# Side-chain replacements in a minibinder against a Paenimyroides lipocalin-like domain-containing protein

Target sequence: MKKVLLLLVAVSFSFVSCDKNDDNQVAEVSPIHGKWEVKSFNAEATVNGTPIPDEDLDFENVIGTVFEFKAGNTIAITTFDDFEEKWTTDTGTYVYYPSENKIDCTMTDVEDGTKYTQTMNIKLLNATNYNFNVTEEEKDGGDIYKLSMDINCEKVK

Starting binder sequence: MSRAELEFLSRFVILIVYKKAGPDSPEYKEVKELLKSLSREERNQFFMEYMAGERKNVDRALELLRQIKAQSQ

This is the structural model for those sequences.
């Protein structure tokens, strides 16, 4: 039940455990629909709350990534793949939880068909800006390892 | 494993080695260098073997990374 298995299994289990809260939201036209381009980001890593220098982590530059939220709760994420030296697009589905300020995505990697999840914790969403946080955490031997990225997008015209 | 998962896992291994060996250790510096040099397929092999093993320490990480790089020569 380690991180890799948890990511694949947690995708399935998180979906099940989160999908039916007594929420007051039914699927409706959402302000998230459309294309959003990453214009800036800030990444942080901590061990037991103590920050690790950014230069030690070599976070991938995500500027230029495009998130497209489409009708039918579908999503496409277009990123630059350094190994293939091209832009690649993963597709998937999403569930928007406005009362929790989050979007849960279930994605398929276009290169090998592997499924993965991503939770976007919404910080700001309006007609022109979409800012969100992604956070991952791992525990080992009483230590807590945390990766966090704040991502700021603008609507593509 | 997807590229997104491999990227996150690579950073967690770096954090674990940072904590256990320290940022000034030759072990930490070697792990960072070797991880950065891996292809996607080599990263997938590393994480599948590292996570499957019972021994999850700095020495095991280095052992696997060195083995994988040697076989790619």

All structures are models, and every effect on binding comes from a computed interface score rather than an experiment.

## Round 1: L15Y and M51Y

The binder receives L to Y at position 15 and M to Y at position 51. L15, in helix 1, lies against target A45, I52, L57, Y145 and L147; M51, in helix 3, meets target K2. The predicted loss is large, and the starting design remains the reference. No reliable binding mode emerges. Tyrosine may crowd the hydrophobic site around L15, but neither replacement is isolated.

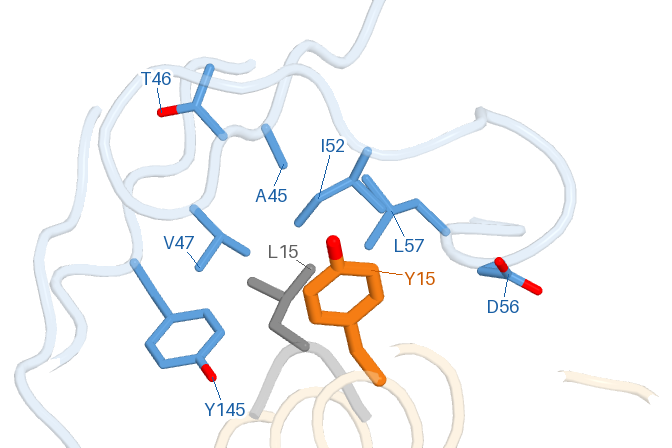
L15Y near target A45, I52, L57 and Y145, with the old side chain gray, the new one orange and target residues blue. Dashes in these pictures mark polar contacts in a single prediction; the text goes by what most predictions agree on, which may be fewer bonds.

## Round 2: R3Y

The replacement is R to Y at position 3, in helix 1. R3 ion-pairs with target E60, hydrogen-bonds to T79, touches D81 and makes a backbone hydrogen bond with D109. The variant is predicted to bind worse. Tyrosine hydrogen-bonds to E60 and touches D81 and F83, but probably cannot match arginine's charged, branching tip on this acidic surface.

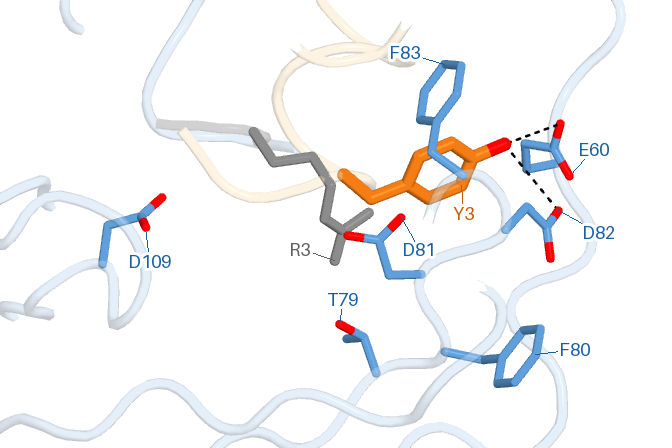
R3Y beside target E60, T79, D81 and F83.

## Round 3: F12I

Helix 1 receives F to I at position 12, where the ring spans target E136, E137, E138, Y145 and L147. The modelled interface deteriorates. Isoleucine reaches only E138, suggesting that covering these strands takes a broad side chain.

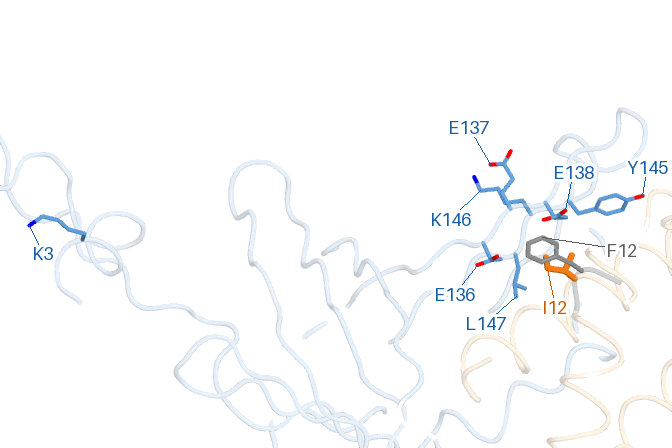
F12I beside target E136, E138, Y145 and L147.

## Round 4: R3L and R11F

This round combines R to L at position 3 with R to F at position 11. R3 has its original polar contacts; R11, in helix 1, hydrogen-bonds to the target's D58 backbone and touches F59 and L147. The pair is inferior by the score. F11 adds target A45 and L57, while L3 gives up the bonds to E60 and T79, a cost that may outweigh the extra packing.

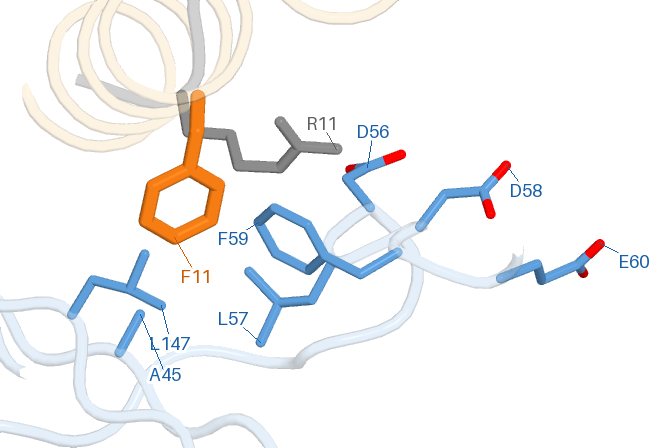
R11F beside target A45, L57, F59 and L147.

## Round 5: K19H

At the end of helix 1, K to H at position 19 replaces a lysine that touches target V47 and Y145 and ion-pairs with D143. A predicted gain makes this the new reference. Histidine keeps these partners, now hydrogen-bonding to D143, and its compact ring may fit more snugly. Binder R3 also gains a hydrogen bond to target T88.

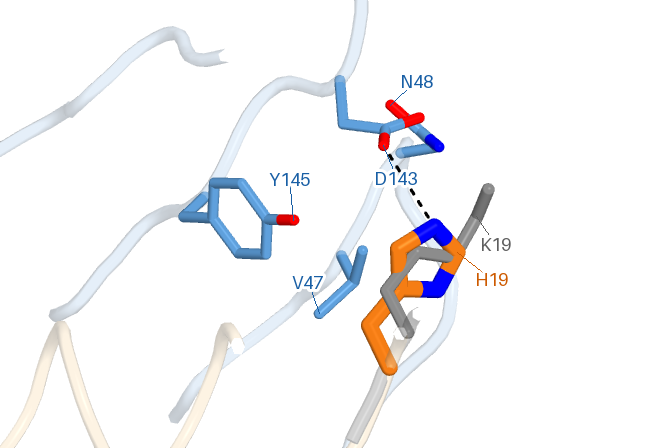
K19H beside target V47, D143 and Y145.

## Round 6: R3N

With R to N at position 3, the binder exchanges an arginine now bonded to target T79, T88, D81 and D109. The result is a predicted loss. Only the backbone bond with D109 survives, probably because asparagine is too short to reach the others.

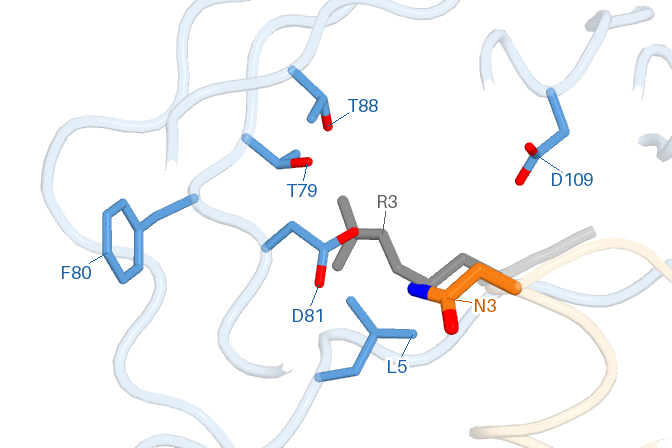
R3N beside target T79, D81, T88 and D109.

## Round 7: R3P and F12T

The replacements are R to P at position 3 and F to T at position 12. R3 holds the target's T79–D81 region, and F12 covers E136–E138, Y145 and L147. The variant is predicted to bind far worse and has no dependable placement. Removing both large side chains plausibly unseats helix 1, though their shares are unresolved.

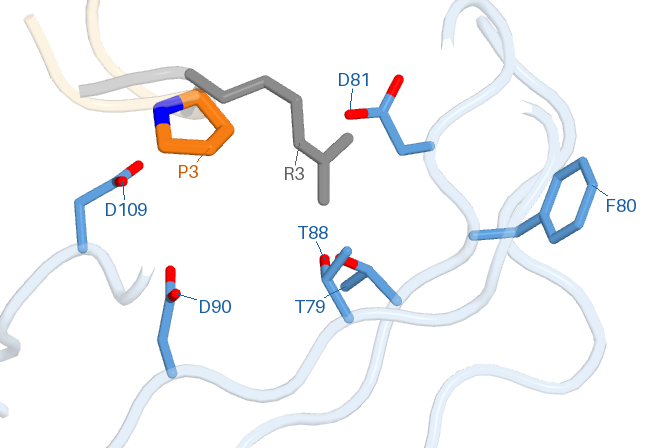
R3P, laid onto the earlier design's pose, near target T79, D81 and D109.

## Round 8: K32E

In helix 2, K to E at position 32 replaces a lysine hydrogen-bonded to the target's D56 backbone. The modelled interface deteriorates. Glutamate finds no lasting partner, the binder shifts, and its F12 leaves target E136 and E137. Repulsion from the acidic target loop is a likely cause.

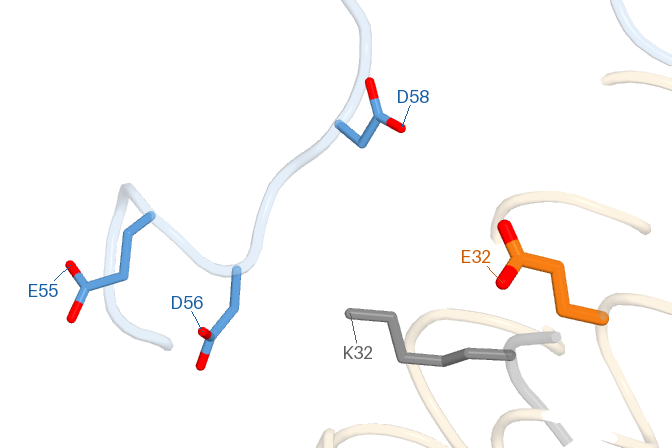
K32E near target E55, D56 and D58.

## Round 9: Y18F

Y to F at position 18 removes the hydroxyl from a helix 1 residue touching target I52 and D56. This design is inferior by the score. The ring keeps I52 but trades D56 for P53, hinting that a polar tip suits the aspartate.

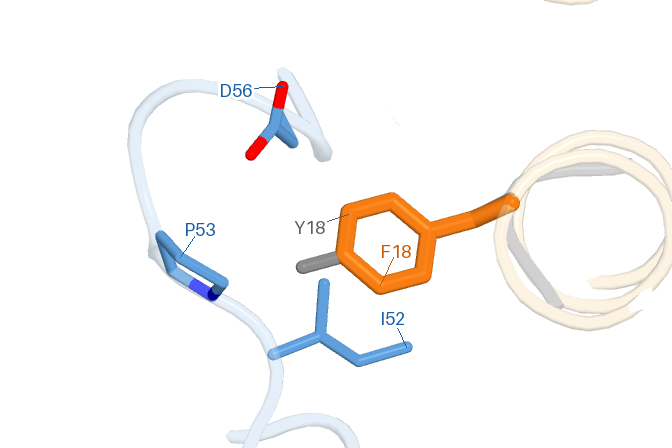
Y18F beside target I52, P53 and D56.

## Round 10: R3L

R to L at position 3 now comes alone, replacing the arginine bonded to target T79, T88 and D81. Predicted binding is worse. Leucine touches D81 and retains the backbone bond with D109, but the binder moves, presumably for lack of side-chain polar bonds. This replacement could also explain round 4.

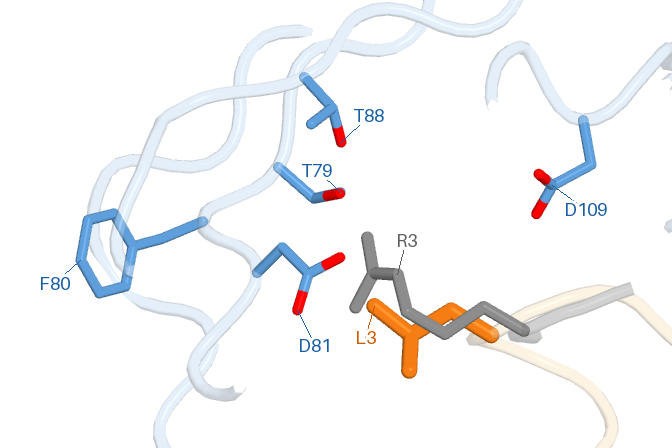
R3L beside target T79, D81, T88 and D109.

## Round 11: M1L and M51L

The binder receives M to L at position 1 and M to L at position 51. The terminal M1 grazes target D112 and T114, and M51 now lacks a consistent partner. The score is essentially unchanged, and the reference stays. Both leucines are just as peripheral, which probably explains the indifference.

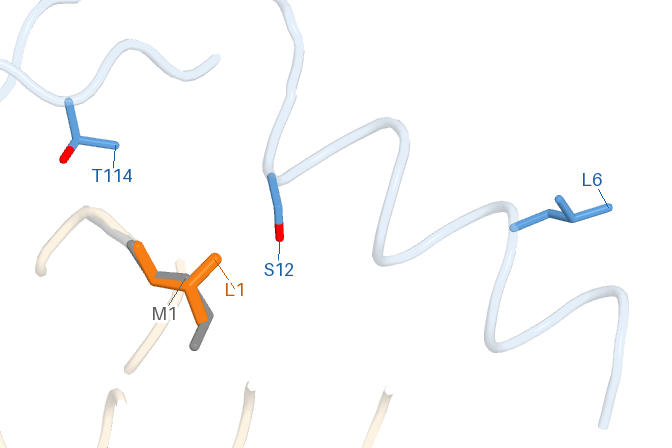
M1L near target L6, S12 and T114.

## Round 12: S2H

S to H at position 2 alters a loop residue that touches target D109 and Y116 and makes a backbone hydrogen bond with T114. A predicted loss follows. Histidine hydrogen-bonds to D109, but the T114 bond and binder R3's backbone bond disappear, and binder A4 and E5 leave Y116. The larger ring may pry the helix away.

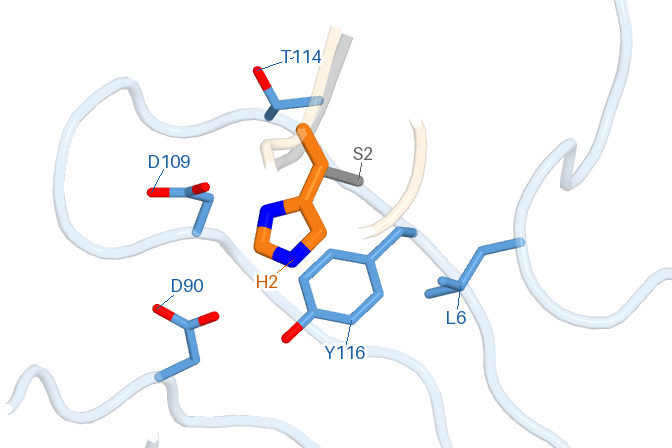
S2H beside target D109, T114 and Y116.

## Round 13: E5D and R11F

Helix 1 receives E to D at position 5 and R to F at position 11. E5 rests on target Y116, and R11 on F59 and L147. The modelled interface improves, and both replacements enter the reference. D5 only brushes Y116, whereas F11 adds target A45. Hydrophobic packing by the ring is a plausible explanation, although neither replacement is tested alone.

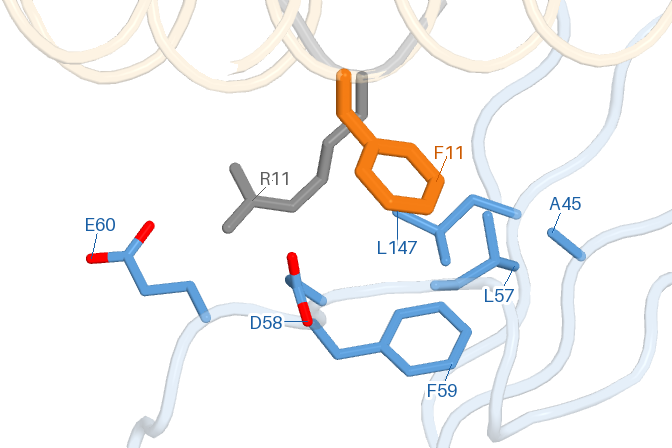
R11F beside target A45, F59 and L147.

## Round 14: R3K

R to K at position 3 preserves the charge of a residue bonded to target T79, T88, D81, D109 and the F80 backbone. The variant is predicted to bind worse. Lysine ion-pairs with D90 and D109 but loses the threonine and F80 hydrogen bonds, so charge alone seems insufficient.

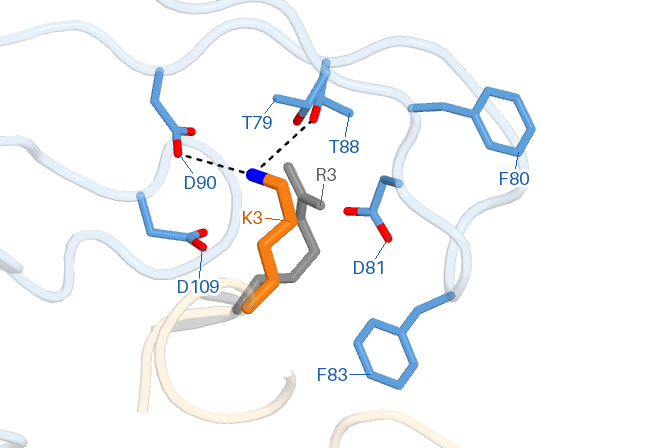
R3K beside target T79, D81, D90 and D109.

## Round 15: R3P and F11N

R to P at position 3 accompanies F to N at position 11. R3 carries the same polar network, and F11 contacts target A45, F59 and L147. The modelled interface deteriorates sharply. N11 hydrogen-bonds to the target's D58 backbone, but P3 scarcely reaches D109, and the shifted binder loses contacts at its S2 and A4. Proline lacks both arginine's tip and a backbone NH, which may matter, although N11 could contribute.

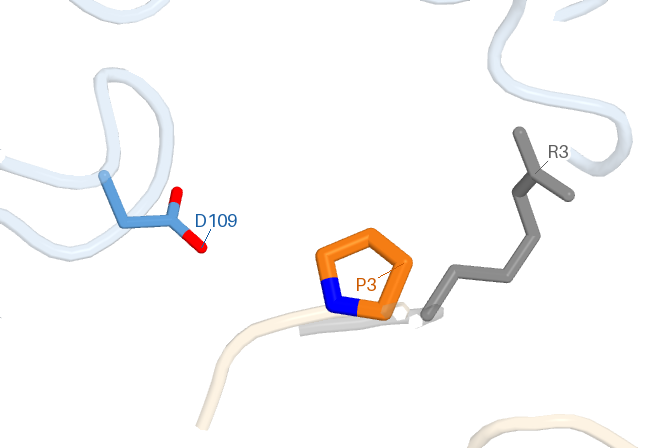
R3P near target D109, with the old binder laid onto the new pose.

## Round 16: Y18R

The replacement is Y to R at position 18, where tyrosine touches target I52 and now hydrogen-bonds to D56. The variant is superior by the score and becomes the reference. Arginine keeps I52 and forms a salt bridge with D56, probably a better match for the acidic loop. Binder L15 meanwhile trades target A45 and L57 for I52.

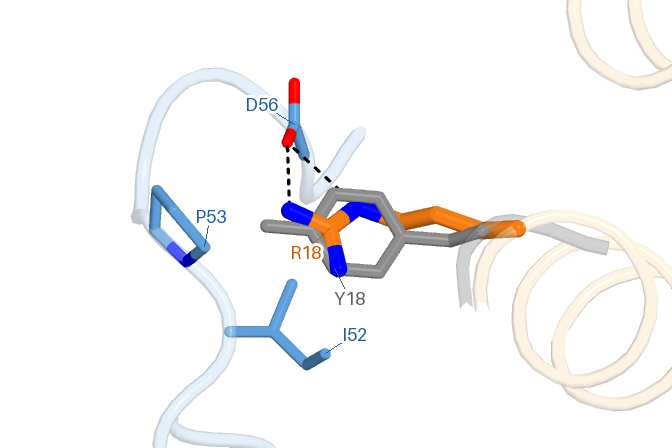
Y18R beside target I52, P53 and D56.

## Final design

The best design carries E5D, R11F, Y18R and K19H. It has a confidently modelled interface and is predicted to bind far better than the start.

Final binder sequence: MSRADLEFLSFFVILIVRHKAGPDSPEYKEVKELLKSLSREERNQFFMEYMAGERKNVDRALELLRQIKAQSQ

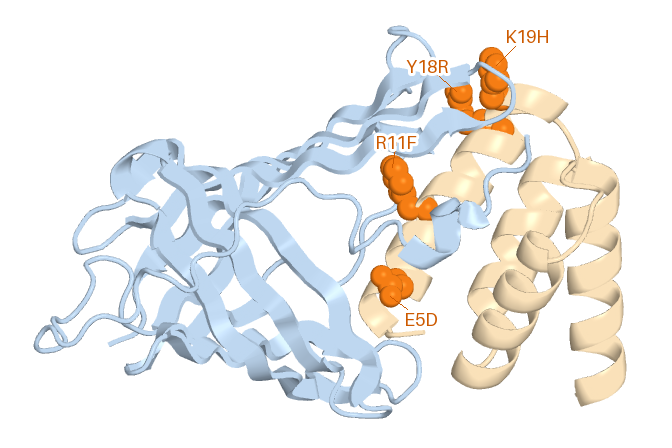
The final complex, with the target pale blue, the binder pale orange and side chains differing from the start as orange spheres.

## What the predictions favor

Helix 1 carries most of the interface. The predictions favor a small residue at binder position 2 and arginine at 3, whose reach and hydrogen bonding around target T79–D81 no tested substitute matches. They favor phenylalanine at 12, across target E136–E138 and Y145, and, on paired evidence, at 11, against L57, F59 and L147. Arginine at 18 suits target I52 and D56, and histidine at 19 suits V47, D143 and Y145. Binder K20, K36 and R40 supply further modelled salt bridges to this acidic target, though none is varied.

Best avoided are bulk at position 2, a smaller side chain at 12, a purely nonpolar ring at 18 and negative charge at 32. Proline at 3 and tyrosine at 15 are also suspect, but their large predicted losses come only in combination with other replacements.